# Side-chain swaps in a minibinder for an HTH asnC-type protein

The starting design is a 68-residue minibinder that lies against an HTH asnC-type domain-containing protein from Alphaproteobacteria. Every structure and outcome here comes from calculation, and nothing has been measured.

Target: MPAKRPPALDRIDVKILAALQRDGRSTIQKLAQTVGLSARACLERVRRLEAAGVIGGYQAVIELGRLSRPVNVFAEIVLERQANRGRFEKRLAAIDEVVECWEVSGTVDYVARFVCPDLAAYEELTTALIDDETLGVARIVSHVALRPVRRFSGYPASLLGQQLIKTK

Starting binder: SSILEVLNLLGKIELRKLAPGVLEISSEDPEGQKVKIVKDKKGIVKATAKAEPEIREKAEEVVRERNQ

A model of the two together, with the target as the first chain:
Amino acid sequence: MPAKRPPALDRIDVKILAALQRDGRSTIQKLAQTVGLSARACLERVRRLEAAGVIGGYQAVIELGRLSRPVNVFAEIVLERQANRGRFEKRLAAIDEVVECWEVSGTVDYVARFVCPDLAAYEELTTALIDDETLGVARIVSHVALRPVRRFSGYPASLLGQQLIKTK
Amino acid sequence: SSILEVLNLLGKIELRKLAPGVLEISSEDPEGQKVKIVKDKKGIVKATAKAEPEIREKAEEVVRERNQ
């Protein structure tokens, strides 16, 4: 669920967020030691951050490449008309292979990341998207990922603390 | 068997709708090698390849397989 309004964070809250990004299974005792709180105070802060939606959840990081040899494809997608966006986005949300998608500025409308067992499966999915005239997809430019250079590993601490505690 | 597998030998792959039910699938490498395939619901309508013989042969094989 989206947060209803952004909460005010203090320096300790930012330290908690940074530490949990590095180790989401850290014990409350370890976390409290890291940020300079009692275990009880630390737990209360974590619960508040969770209730406010600042901590959106916890997930295992799966190394899919140890299970199979999937392909990652970054697709630039162009729609014929802006009126097609709602239906297109609804369709994408139903495709499990689309693991990320952003509406972007510039000459294309979306950039999406597909994870598929192989390029034949990717071809089937993208051909189905273009062939469905109700979606209005005009063009898809596909960049097959070769190797990861850097993976998402958390937001920089400076951004987490951008809204430091405001004086009264 | 996959058109995209052959085109991926060159570089990024562009799928472009030319008309309802008609797709152009193409790729070009930095050296100017190029493969372009046009297909409709019946099969591949046109294929051109300006590429090394190995790539041209693979593209021709895919065309034959898809048009059977």

The binder's first strand pairs with a target strand: I13, L15 and K17 make backbone hydrogen bonds to the target's S142, I140 and A138, respectively. The binder's first helix rests against target residues L119, Y122 and E123. Salt bridges link binder E14 to target R139, binder K17 to target E80 and E133, and binder R66 to target E123.

Each design is compared with the baseline, the best design up to that point.

## K39→R

Swapping K39 for arginine in the binder's third strand increases predicted affinity. The lysine only grazes target E123 and T127, whereas arginine forms a salt bridge with target D131, probably helped by its longer reach and broad charged tip. Binder L23 also gains contact with target T127. This design becomes the baseline.

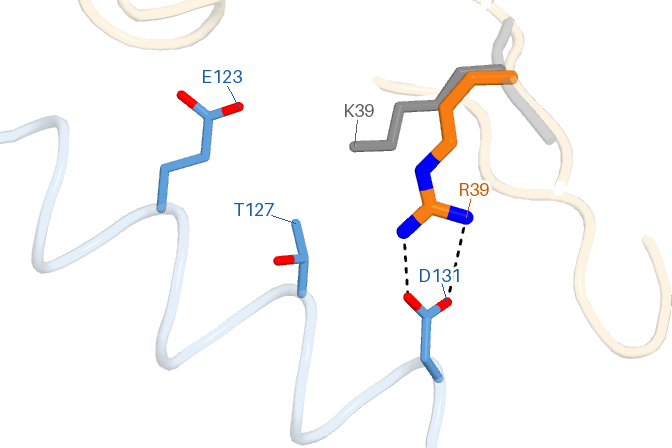
K39→R near target E123, T127 and D131, with the old side chain in gray, the new one in orange and target residues in blue. Here and below, any dashes link polar atoms that lie close in one sampled model; the text follows the consensus of the predictions, so the two can differ.

## E14→Y

E14→Y, in the first strand, gives a poorer predicted binder. Tyrosine still lies against target V141 but loses glutamate's packing and salt bridge with target R139. A neutral ring seems a poor substitute for an acid beside that arginine, and E14 stays.

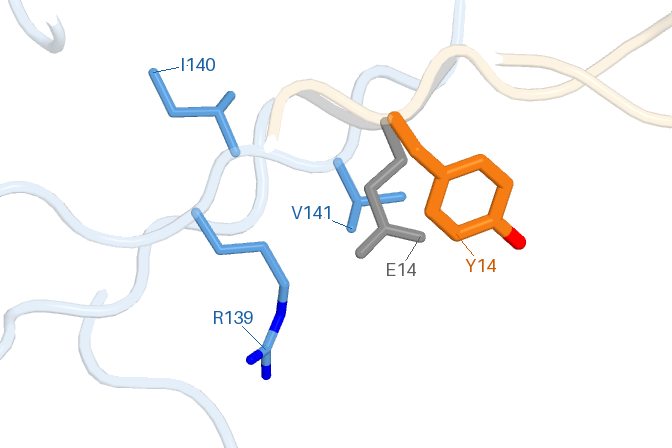
E14→Y with target R139, I140 and V141.

## R39→L

Leucine in place of R39 is strongly disfavored by the calculation. It cannot make the salt bridge to target D131, which may be the cause, but the binder's placement is too uncertain to read new contacts. The baseline is unchanged.

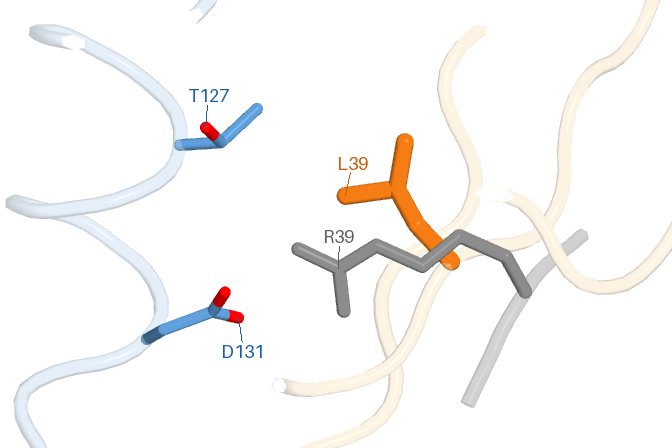
R39→L laid onto the earlier design's pose, beside target T127 and D131.

## R39→M

With R39→M, predicted affinity decreases sharply. Methionine is long and flexible but uncharged, and it finds no lasting contact to replace the bridge to target D131. Binder I3 and L4 also lose their backbone hydrogen bonds to target E123. Length alone appears insufficient, so arginine stays.

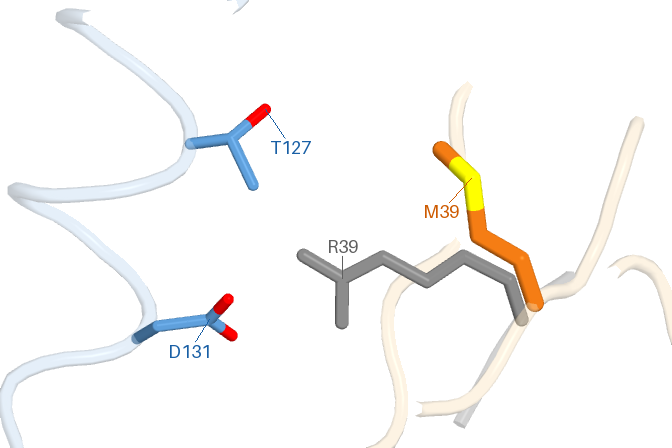
R39→M with target T127 and D131.

## I3→A

I3→A, in the first helix, is predicted to be highly deleterious and is dropped. The variant has no reliable placement on the target. I3 bonds to target E123 through its backbone, which alanine shares, so the contacts do not explain the loss.

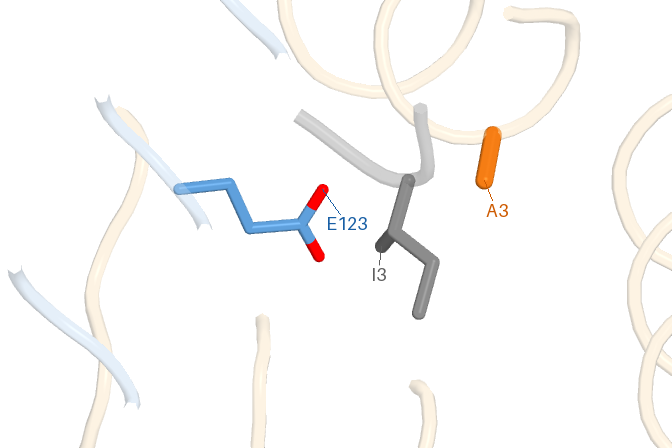
I3→A beside target E123.

## P20→R

The loop swap P20→R is predicted to be about neutral. Arginine rests against target E133, which proline only brushes, but the opposite charges form no salt bridge. The baseline keeps P20.

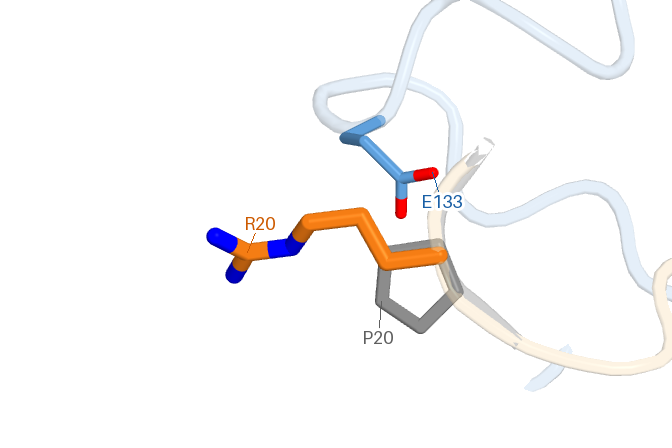
P20→R beside target E133.

## K12→P

The modelled interface improves with K12→P, in the loop leading into the first strand. Lysine touches target V141 and H143, while proline keeps only H143, and binder L4 loses its backbone bond to target E123. The gain is not evident from these contacts, though proline's rigid ring may steady the loop for strand pairing. P12 joins R39 in the baseline.

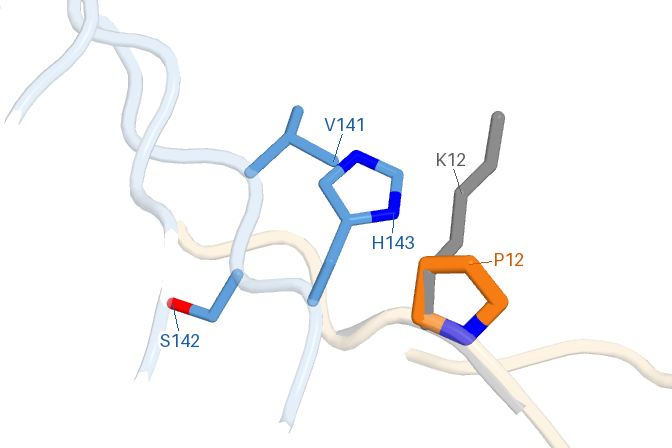
K12→P with target V141, S142 and H143.

## A49→V

Predicted affinity is essentially unchanged by A49→V in the fourth strand. Neither side chain makes lasting contact with the target, which fits the result. The swap is not carried forward.

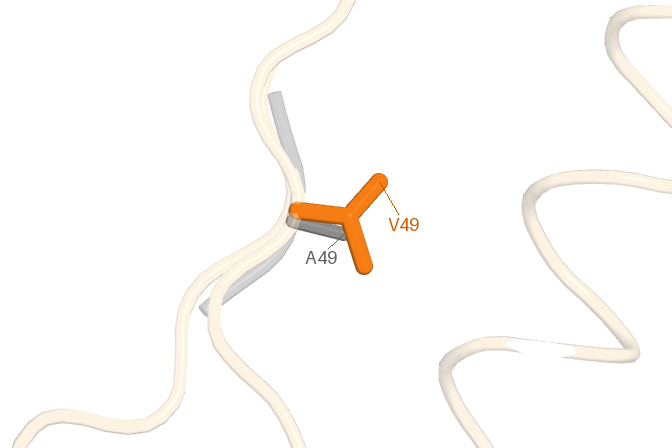
A49→V, with no target residue close enough to draw.

## L15→K

Replacing L15 with lysine in the first strand decreases predicted affinity. Leucine sits against target T126. Lysine keeps the backbone pairing, hydrogen-bonds to that threonine, touches target T127 and forms a salt bridge with target E123.

Meanwhile, binder S2 and I3 lose their hydrogen bonds to that same glutamate, and S2 leaves target A120. The new bridge may come at the expense of the binder's N-terminal contacts. L15 stays.

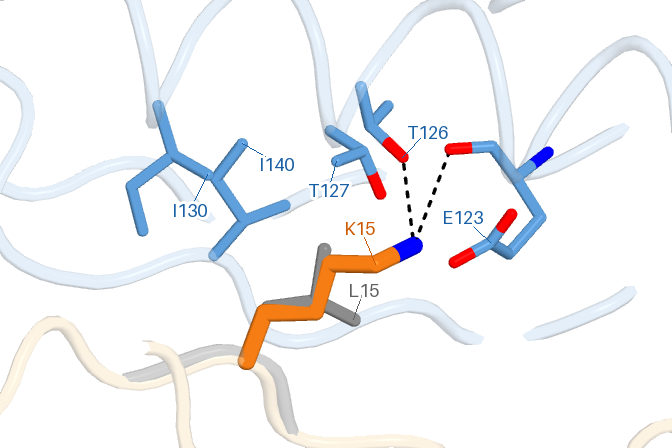
L15→K among target E123, T126, T127, I130 and I140.

## R39→M alongside P12

Made on the baseline that now contains P12, R39→M gives a poorer predicted binder. The bridge to target D131 disappears again, as do the hydrogen bonds from binder S2 and I3 to target E123. Added packing by binder L4 and L15 apparently cannot compensate, and R39 is retained.

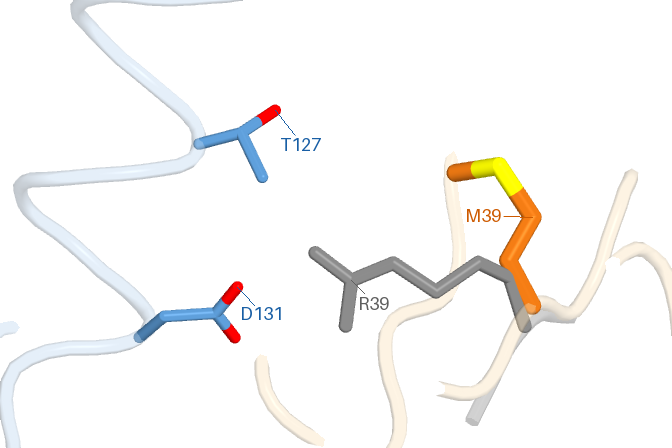
R39→M beside target T127 and D131.

## L15→V

L15→V is disfavored by the calculation. The backbone bond to target I140 survives, but valine touches target I130 instead of T126, and binder L23 loses contact with target T127. Valine may be too short to fill leucine's place, and the swap is dropped.

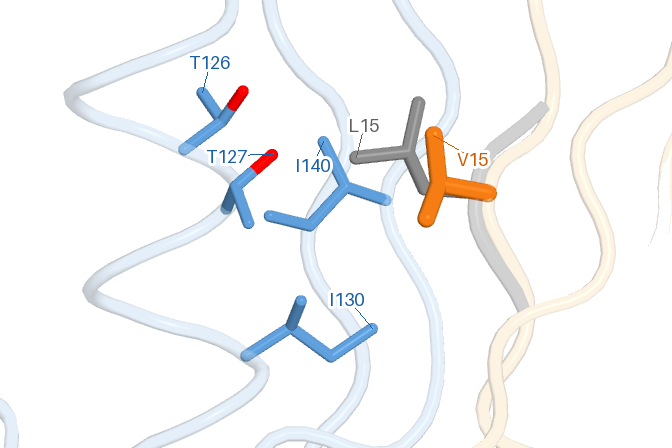
L15→V with target T126, T127, I130 and I140.

## L15→I

With isoleucine at binder position 15, the modelled interface deteriorates. Like valine, it keeps the backbone pairing and trades target T126 for I130. Since isoleucine and leucine are the same size, shape is the likely issue: branching next to the backbone seems to suit this spot less well. The baseline keeps leucine.

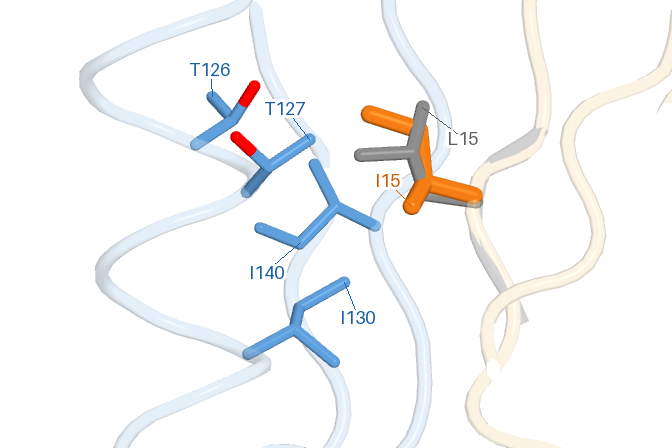
L15→I with target T126, T127, I130 and I140.

## I3→R

I3→R is predicted to be deleterious. Arginine lies against target E123 and forms a salt bridge in place of the backbone hydrogen bond. However, binder E5 and N8 lose contact with target L119, suggesting that the first helix shifts to accommodate it. I3 stays.

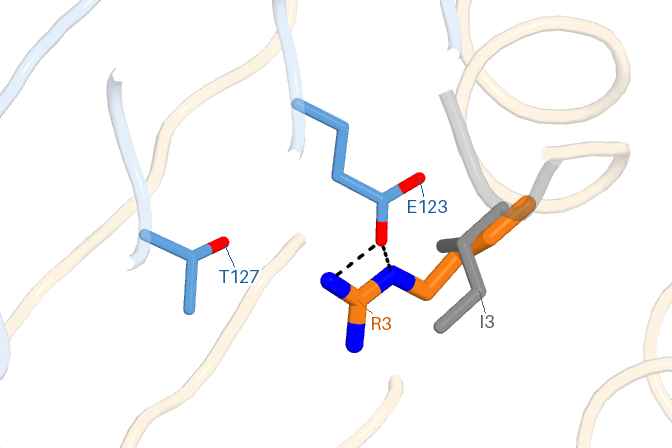
I3→R near target E123 and T127.

## L4→Y

L4→Y, in the first helix, makes a better predicted binder. Tyrosine preserves leucine's packing against target Y122 and E123, adds a hydrogen bond to target T126 and restores the backbone bond to E123. A ring tipped with a hydroxyl seems well matched to this partly polar patch.

Elsewhere, binder L15 gains contact with target I130 and binder K17 bonds to the backbone of target V137, although binder L23 leaves target T127. Y4 enters the baseline.

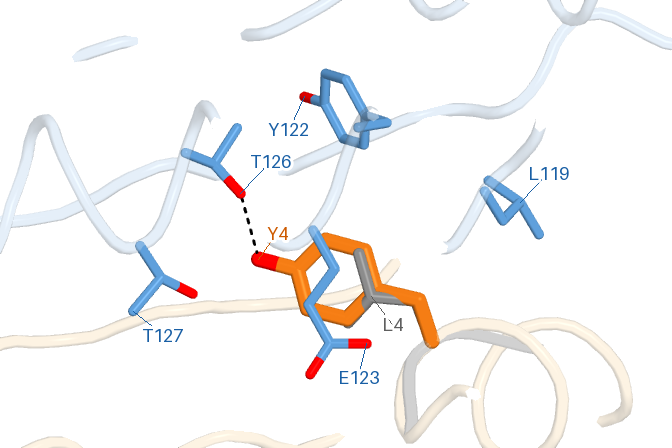
L4→Y among target L119, Y122, E123, T126 and T127.

## I25→F

Predicted affinity increases when I25, in the second strand, becomes phenylalanine. Isoleucine has no lasting target contact, and the ring only just reaches target T127. So light a touch explains little, though the larger side chain might improve packing within the binder. F25 is carried forward.

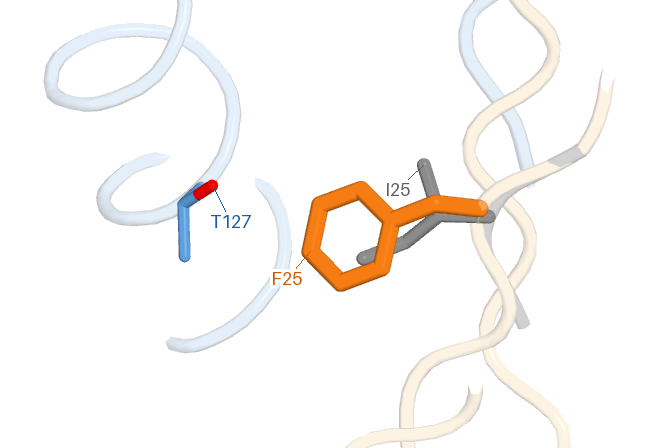
I25→F beside target T127.

## L23→E

Also in the second strand, L23→E is disfavored by the calculation. Glutamate still touches target I130, as leucine does, but brings a negative charge close to target D131. That repulsion probably outweighs a new backbone hydrogen bond from binder G21 to target E133. L23 stays.

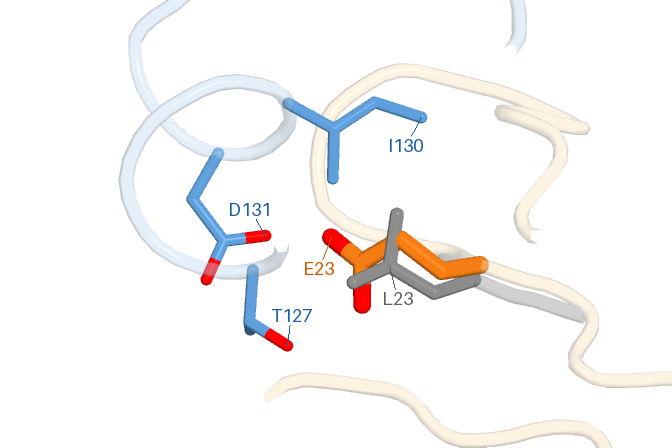
L23→E with target T127, I130 and D131.

## Y4→R

Y4→R yields a much poorer predicted binder. Arginine forms a salt bridge with target E123 and touches target L119 and A120, but gives up tyrosine's contacts with target Y122 and T126. Binder S2 and I3 also lose their hydrogen bonds to E123. As with L15→K, a new charge pair seems to displace a better arrangement, and the baseline keeps Y4.

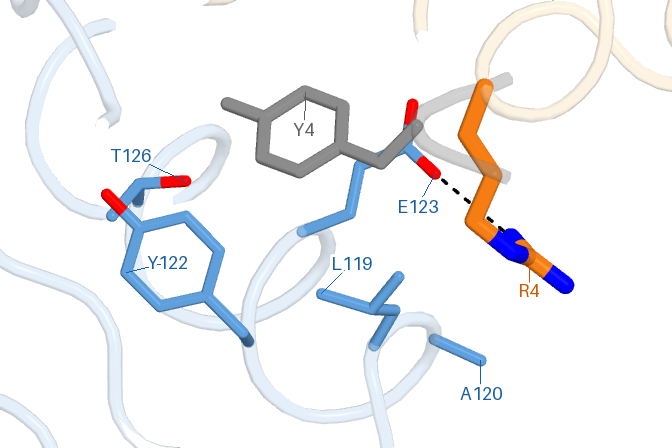
Y4→R among target L119, A120, Y122, E123 and T126.

## R66→K

In the second helix, R66→K leaves predicted affinity about the same. Lysine preserves the salt bridge to target E123, suggesting that either positive side chain serves here. The baseline retains R66.

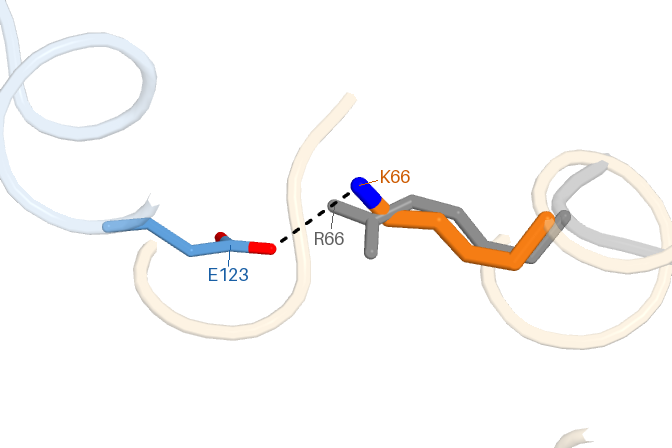
R66→K beside target E123.

## L4→Y/K12→P/I25→F/K39→R

The best design overall carries L4→Y/K12→P/I25→F/K39→R. It is a far better predicted binder than the start, and its interface is modelled with confidence.

Final binder: SSIYEVLNLLGPIELRKLAPGVLEFSSEDPEGQKVKIVRDKKGIVKATAKAEPEIREKAEEVVRERNQ

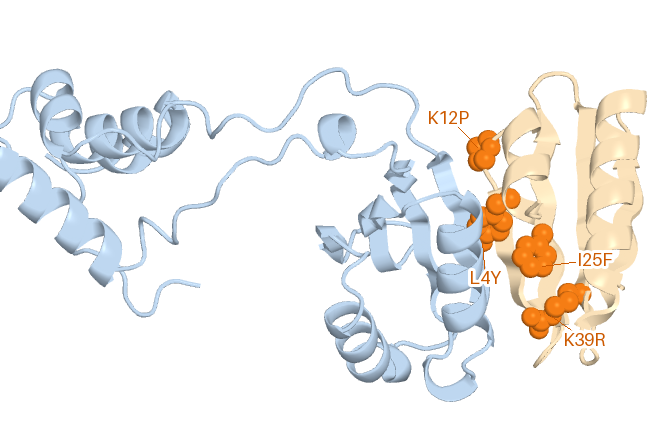
The final complex, with the target in pale blue, the binder in pale orange and side chains that differ from the start as orange spheres.

## What this target wants from a binder

The predictions favor a binder that pairs its backbone with the target's strand through positions 13, 15 and 17, and covers the neighboring target helix with closely fitting side chains. They prefer tyrosine at binder position 4, against target Y122 and T126, and leucine at 15 over valine, isoleucine or lysine. At 39, arginine is the best of the residues tried, and the only one to bridge to target D131.

In supporting positions, the calculation favors isoleucine at 3, proline at 12, glutamate at 14 beside target R139, leucine at 23 and phenylalanine at 25. Either arginine or lysine suits 66, while the swaps tried at 20 and 49 make little difference.

The predictions argue against an uncharged side chain at binder position 39, an acid at 23 near target D131, and positive charges at 3, 4 or 15. Each of those positive charges gains a salt bridge to target E123, but existing contacts in or beside the binder's first helix are lost and predicted affinity decreases.